Client: Which surface of the target, Cx9C motif-containing protein 4 from Henophidia, does this antibody Fv cover?

The target sequence is: MAAKDPCKKYACEIQKCLQANNYLESKCEAVFQEMRRCCAQYPKGISLSCSGFKVEEKEKQVSDSN

The starting Fv is: VH: EVQLQQSGAELVKPGASVKLSCTASGFDITNDLMHWVKQRPEQGLEWIGRIEAEVSSTKYDPKFQGKATITADTSSNAAYLQLSSLTSEDTAVYFCARGPQFLSYWGQGTLVTVSS VL: DIVLTQSPASLAVSLGQRATISCRASESAFFLFIENLHWYQQKPGQPPKLLIYRASDLQSGIPTRFSGSGSRTDFTLTINPVEADDVATYYCQQLFLEGTAFGGGTKLEIK

Folding the sequences together gives this model.
Amino acid sequence: MAAKDPCKKYACEIQKCLQANNYLESKCEAVFQEMRRCCAQYPKGISLSCSGFKVEEKEKQVSDSN
Amino acid sequence: EVQLQQSGAELVKPGASVKLSCTASGFDITNDLMHWVKQRPEQGLEWIGRIEAEVSSTKYDPKFQGKATITADTSSNAAYLQLSSLTSEDTAVYFCARGPQFLSYWGQGTLVTVSS
Amino acid sequence: DIVLTQSPASLAVSLGQRATISCRASESAFFLFIENLHWYQQKPGQPPKLLIYRASDLQSGIPTRFSGSGSRTDFTLTINPVEADDVATYYCQQLFLEGTAFGGGTKLEIK
């Protein structure tokens, strides 16, 4: 059995949202943000679902908790 | 039937600006993404950018930042590409295309010729 | 920056034979459970036409002699058998929600 992908749930939710909304990104902003938050929690390569997803927001350097 | 009808050929001078149009029929552009693609003579395809017309959200290839401006008018069901500060490098056919996931429908193309 | 490298730049194929066109991506095309790599045909004087989407799915109205395969960074368009109507330039495209690129194209001729 392959190891569980910790962010796969959010990738699934993004795909469901996009399919329901004719792939209009603006209608799925909330789930995109949830995915970005998940991908930021893990080192590169841990979640396959995060591959190709842009998580390079290094210039922000803000608190992780809001 | 889905169609994308583009405006006619343009002959313009260096330094000028031009605005190309792409009018959709058979679908509502508010429910889709409209893309613009450049093709110089005897060369390949270059993606310029796209617009989500309902919210006027645009994305551009970095090469076209400052060169291209994409807008849409939902009341006329049309998307527009404005090119500024034209040079000979802007001589090309410009296509509009529809599709959020892949470019399933294309306009016929508009030739822009920049001549000194 | 995503770069798609197509090979060969051109090829000549006899009628009835197999043509194979390669597209190599600088970054994986796999995103949200989908291979975001698409193939287009462009005949002279015409706009491009979608052939294959998501690496291997055949667009409606396209003959089954066109097929696509591959994953992540290595993709192939196969035309088998090649017919005279297939003279065209073929482009791969990687289209992500946040960016896109086209390959440089492959010109197919009949010899």
């Amino acid at each position: 059995m392959a190891a569980k992908d910790p962010c796969k749930k959010y990738a699934c939710e993004i795909q469901k949202c996009l399919q329901a909304n004719n792939y209009l990104e603006s209608k799925c902003e909330a789930v995109f943000q949830e995915m970005r938050r998940c991908c930021a929690q893990y080192p590169k390569g841990i979640s396959l679902s995060c591959s190709g997803f842009k998580v390079e927001e290094k210039e922000k350097q803000v608190s992780d908790s809001n | 039937e889905v169609q994308l009808q583009q405006s006619g050929a343009e002959l313009v001078k260096p330094g000028a600006s031009v605005k190309l149009s792409c009018t959709a029929s058979g679908f509502d552009i508010t429910n889709d993404l409209m893309h613009w693609v450049k093709q110089r003579p005897e060369q390949g395809l270059e993606w310029i950018g796209r617009i989500e017309a309902e919210v006027s959200s645009t994305k551009y290839d970095p090469k076209f930042q400052g060169k291209a401006t994409i807008t849409a008018d939902t009341s006329s069901n049309a998307a527009y590409l404005q090119l500024s500060s034209l040079t000979s490098e802007d001589t090309a056919v410009y296509f509009c295309a529809r599709g959020p996931q892949f470019l399933s429908y294309w306009g016929q193309g508009t030739l822009v010729t920049v001549s000194s | 920056d995503i770069v798609l490298t197509q090979s060969p730049a051109s090829l000549a194929v006899s009628l009835g034979q197999r043509a194979t066109i390669s597209c190599r991506a600088s970054e994986s095309a796999f995103f949200l459970f989908i291979e975001n790599l698409h193939w287009y045909q462009q005949k002279p004087g015409q706009p491009p036409k979608l052939l294959i989407y998501r690496a291997s799915d055949l667009q409606s109205g396209i003959p089954t002699r066109f097929s696509g395969s591959g994953s992540r960074t290595d993709f192939t368009l196969t035309i088998n058998p090649v017919e005279a109507d297939d003279v065209a330039t073929y482009y791969c495209q990687q289209l992500f929600l946040e960016g896109t690129a086209f390959g440089g194209g492959t010109k197919l001729e009949i010899k």

Consultant: The light chain lies against a helix and a later loop, while the heavy chain covers the stretch from target Asn22 to Lys27. Numbering is sequential along each chain. All structures and outcomes here are computed predictions, untested by experiment.

Client: Heavy-chain Asp32 grazes target Asn22 and Leu24. How does binding compare after Asp32→Tyr?

Consultant: It is predicted to be better, so this becomes the parent sequence. Tyrosine rests against Asn22, its broad ring probably supplying surface that aspartate lacks.

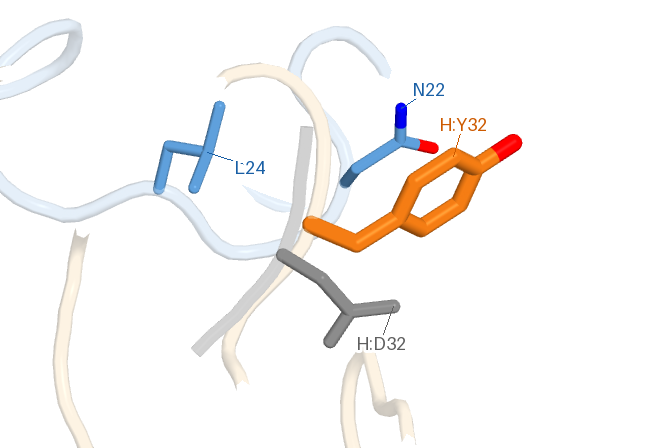
Heavy-chain Asp32→Tyr near target Asn22 and Leu24, with the old side chain gray, the new one orange and target residues blue. Dashes in these pictures mark polar contacts in a single prediction; the discussion ignores those that don't recur across predictions.

Client: Heavy-chain Asn31 has a backbone hydrogen bond with target Asn22. Weaker or stronger with Asn31→Asp?

Consultant: Neither, in the prediction, so Asn31 stays. The similarly shaped aspartate preserves that bond.

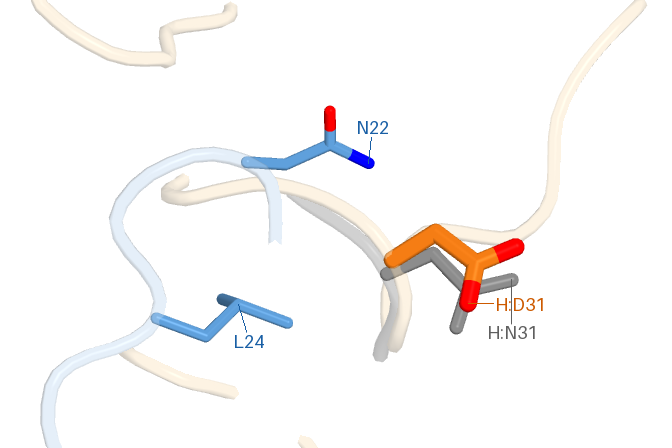
Heavy-chain Asn31→Asp near target Asn22 and Leu24.

Client: Heavy-chain Thr30 only brushes target Leu24. Does Thr30→Met loosen the hold?

Consultant: No, the modelled hold is unaffected, and Thr30 remains. Methionine, though longer, makes equally marginal contact.

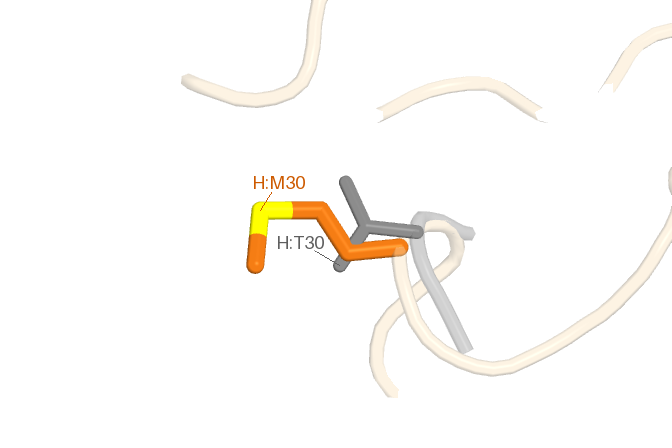
Heavy-chain Thr30→Met, with no target residue close enough to draw.

Client: Light-chain Ile34 lightly touches target Gln15 and Tyr23. Which way would Ile34→Ser move binding?

Consultant: Downward, by prediction, so Ile34 stays. Serine grazes only Gln15; isoleucine's nonpolar bulk may fill space or support its loop.

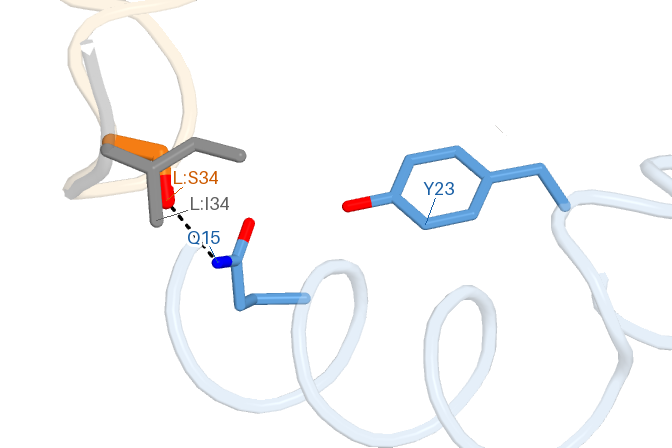
Light-chain Ile34→Ser near target Gln15 and Tyr23.

Client: Heavy-chain Phe102 has no stable target contact, and light-chain Phe33 lies against target Lys8, Ala11 and Cys12. Will Phe102→Tyr with Phe33→Met engage the target more strongly?

Consultant: Yes, the prediction is stronger, and both join the parent sequence. Tyr102 makes no lasting contact either, Met33 meets the same residues, and light-chain Ile34 settles against target Gln15. Flexible methionine may fit the helix better, but neither change can take the credit alone.

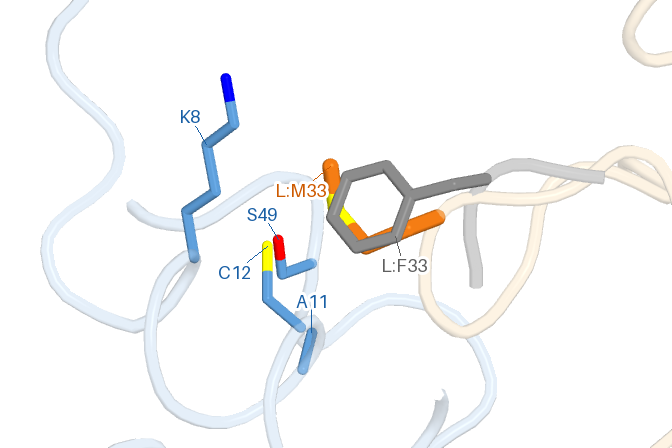
Light-chain Phe33→Met near target Lys8, Ala11, Cys12 and Ser49.

Client: In this parent sequence, light-chain Glu98 just grazes target Lys54. How does Glu98→Arg compare?

Consultant: Predicted binding is comparable, so Glu98 stays. Arginine and light-chain Leu97 both reach target Glu56, yet the charge reversal brings no benefit, suggesting a tolerant edge.

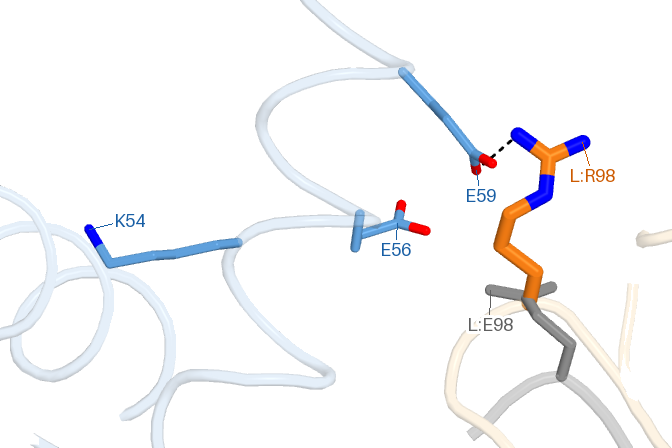
Light-chain Glu98→Arg near target Lys54, Glu56 and Glu59.

Client: Heavy-chain Tyr32 rests on target Asn22, and light-chain Met33 on target Lys8, Ala11 and Cys12. Weaker or stronger with Tyr32→Asn and Met33→Phe?

Consultant: Weaker, as modelled, and neither is kept. Asn32 only skims Asn22 and Leu24, while Phe33 retains methionine's partners and light-chain Ile34 slips off target Gln15. Losing the tyrosine ring plausibly hurts, though either change could contribute.

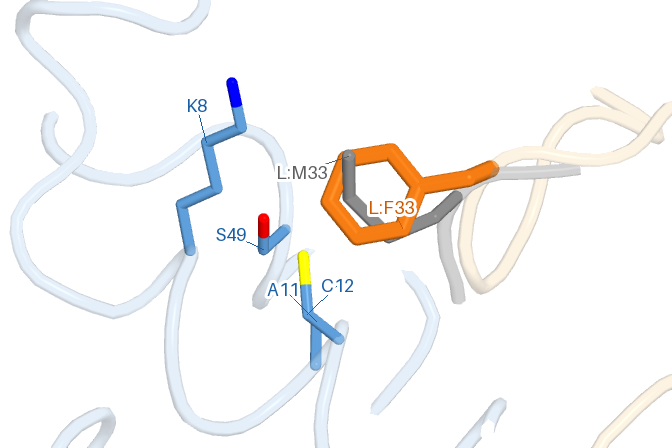
Light-chain Met33→Phe near target Lys8, Ala11, Cys12 and Ser49.

Client: Heavy-chain Gln101 lies against target Tyr23 and hydrogen-bonds to it. Does Gln101→Glu reduce the hold?

Consultant: No, the predicted hold becomes firmer, and Glu101 enters the parent sequence. It still touches Tyr23 but loses the hydrogen bond, so the contacts leave this gain unexplained.

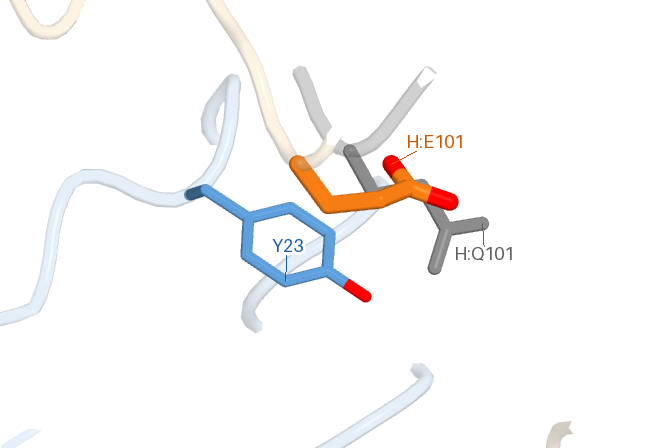
Heavy-chain Gln101→Glu near target Tyr23.

Client: Light-chain Leu95 also sits against target Tyr23. In what direction would Leu95→Phe move binding?

Consultant: Downward in the model, so Leu95 stays. Phenylalanine keeps that contact, and light-chain Arg54 gains one with target Gln19. The larger, rigid ring may crowd the space beside Tyr23.

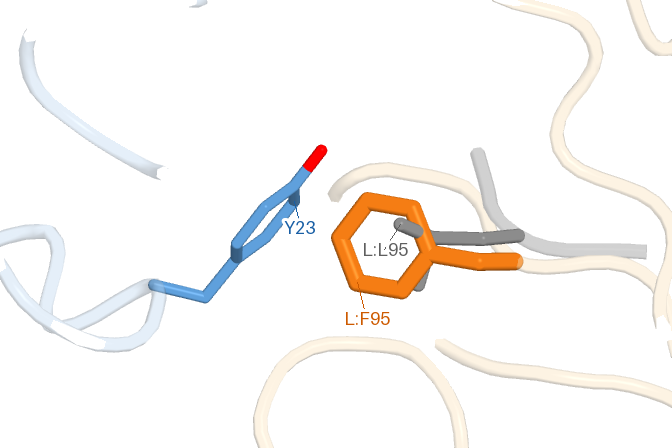
Light-chain Leu95→Phe near target Tyr23.

Client: Light-chain Leu32 nestles against target Ala11, Ile14 and Phe53, with a backbone hydrogen bond to Gln15. Will Leu32→Ile engage more strongly?

Consultant: No, about as strongly by prediction, so Leu32 remains. Isoleucine gives up Ala11 but keeps the rest, apparently enough for this hydrophobic patch.

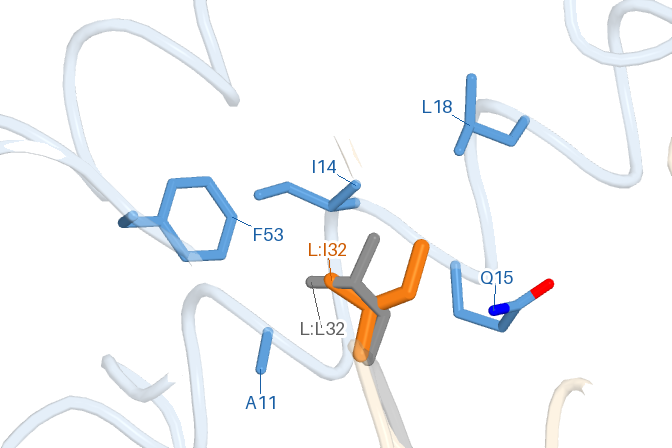
Light-chain Leu32→Ile near target Ala11, Ile14, Gln15, Leu18 and Phe53.

Client: Light-chain Leu97 leans on target Phe53. How does the Leu97→Ile variant compare?

Consultant: It is expected to bind comparably, and Leu97 stays. Isoleucine also meets Phe53, so nonpolar character probably matters more than branching.

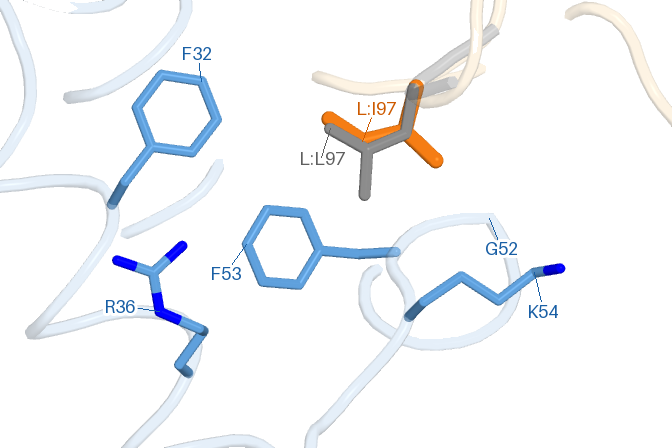
Light-chain Leu97→Ile near target Phe32, Arg36, Gly52, Phe53 and Lys54.

Client: Heavy-chain Leu33 contacts target Tyr23 and Leu24. Weaker or stronger with Leu33→Val?

Consultant: Neither, as computed, so Leu33 is retained. The shorter valine reaches only Leu24, and heavy-chain Val55 leaves target Ser26. Those lost contacts seem individually dispensable.

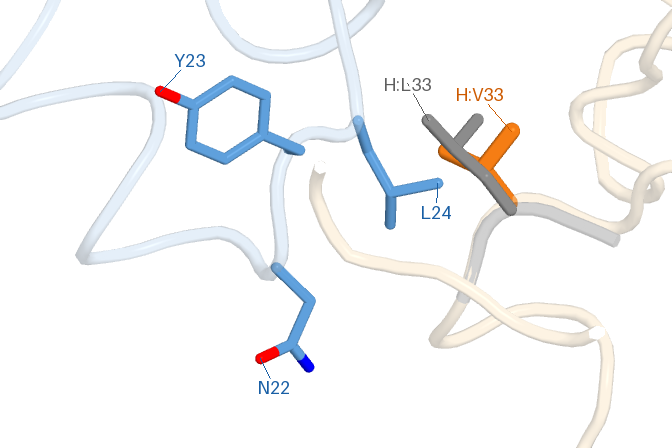
Heavy-chain Leu33→Val near target Asn22, Tyr23 and Leu24.

Client: Light-chain Phe31 covers target Gly52 and Phe53, while light-chain Glu98 brushes target Lys54. Do Phe31→Arg and Glu98→Leu reduce the hold?

Consultant: Yes, the predicted hold is reduced, and both are dropped. Arg31 instead touches target Ser51 and hydrogen-bonds to its backbone, Leu98 finds no steady partner, and light-chain Leu95 leaves target Tyr23. Since position 98 tolerates arginine, the lost aromatic contact is the likelier cause, though it is not isolated.

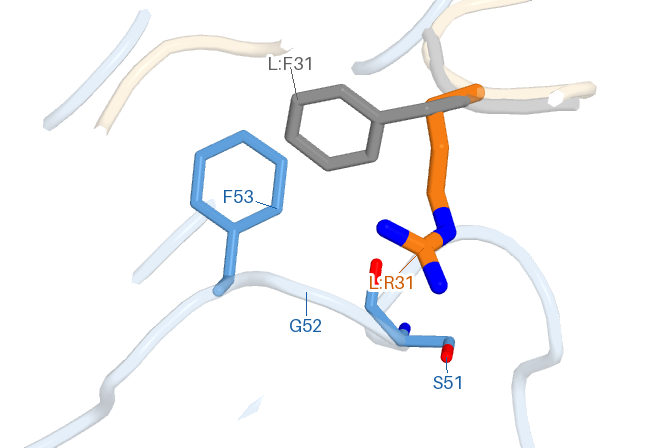
Light-chain Phe31→Arg near target Ser51, Gly52 and Phe53.

Client: Heavy-chain Tyr32 meets target Asn22, and light-chain Leu32 meets target Ala11, Ile14, Gln15 and Phe53. Which way would heavy-chain Tyr32→Thr with light-chain Leu32→Arg move binding?

Consultant: Steeply downward in the prediction, so neither is kept. The binder shifts position: Thr32 merely grazes target Leu24, Arg32 lies on target Ile14 and Leu18, and heavy-chain Asn31 and Leu33 lose their target contacts. Putting charge on a hydrophobic patch and removing a ring could both be responsible.

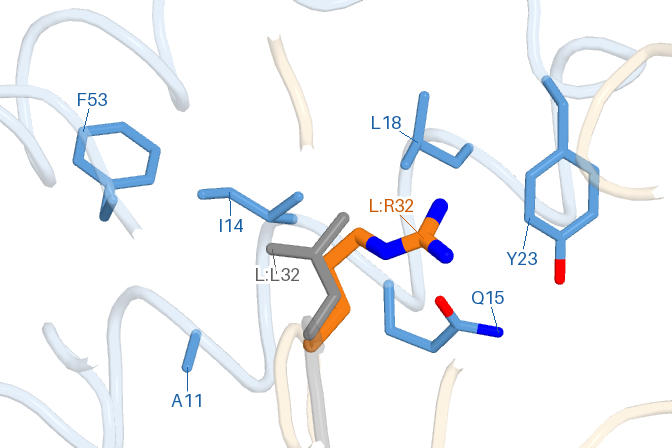
Light-chain Leu32→Arg near target Ala11, Ile14, Gln15, Leu18, Tyr23 and Phe53.

Client: With heavy-chain Tyr32 on target Asn22 and light-chain Glu98 skimming target Lys54, will Tyr32→Phe plus Glu98→Thr engage more strongly?

Consultant: No, modelled binding is about as strong, and the parent sequence stands. Phe32 still rests on Asn22, and Thr98 brushes target Val55. This suggests the ring matters more than tyrosine's hydroxyl.

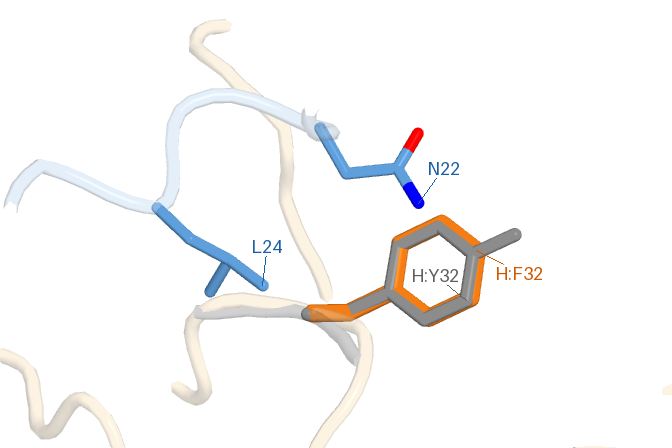
Heavy-chain Tyr32→Phe near target Asn22 and Leu24.

Client: Light-chain Leu32 contacts target Ala11, Ile14, Gln15 and Phe53, whereas light-chain Phe96 has no consistent target partner. How does Leu32→Ile with Phe96→Leu compare?

Consultant: It is predicted to bind worse, so neither is adopted. Ile32 again loses only Ala11, and Leu96 has no steady contact. Because Leu32→Ile alone is neutral, suspicion falls on Phe96→Leu, perhaps through lost support for its loop.

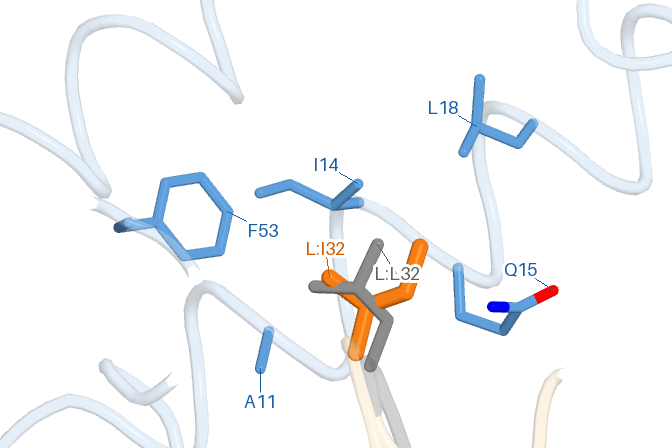
Light-chain Leu32→Ile near target Ala11, Ile14, Gln15, Leu18 and Phe53.

Client: Which design is best overall?

Consultant: The one carrying heavy-chain Asp32→Tyr, Gln101→Glu and Phe102→Tyr, plus light-chain Phe33→Met. It is predicted to bind far better than the start, with moderate confidence in the modelled interface.

Its sequence is: VH: EVQLQQSGAELVKPGASVKLSCTASGFDITNYLMHWVKQRPEQGLEWIGRIEAEVSSTKYDPKFQGKATITADTSSNAAYLQLSSLTSEDTAVYFCARGPEYLSYWGQGTLVTVSS VL: DIVLTQSPASLAVSLGQRATISCRASESAFFLMIENLHWYQQKPGQPPKLLIYRASDLQSGIPTRFSGSGSRTDFTLTINPVEADDVATYYCQQLFLEGTAFGGGTKLEIK

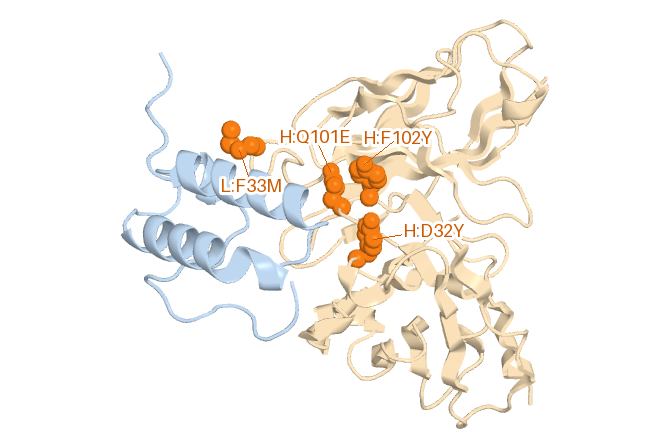
The whole final complex, with the target pale blue, the binder pale orange and side chains that differ from the start as orange spheres.

Client: What does this target want from a binder?

Consultant: The predictions favor nonpolar cover over its helix and around Phe53. On the light chain, that means Phe31, leucine or isoleucine at 32 and 97, and Ile34, with Met33 favored alongside heavy-chain Tyr102. Around target Asn22, Tyr23 and Leu24, they favor an aromatic ring at heavy-chain 32, glutamate at heavy-chain 101 and leucine at light-chain 95. Heavy-chain Glu52 and Lys59 supply polar bonds to target Glu25 and Ser26, though neither is varied here.

Heavy-chain 30 and light-chain 98 look tolerant. The predictions disfavor serine at light-chain 34 and phenylalanine at light-chain 95. On evidence from paired changes, they also argue against arginine at light-chain 31 or 32, small polar residues at heavy-chain 32, and shrinking light-chain Phe96.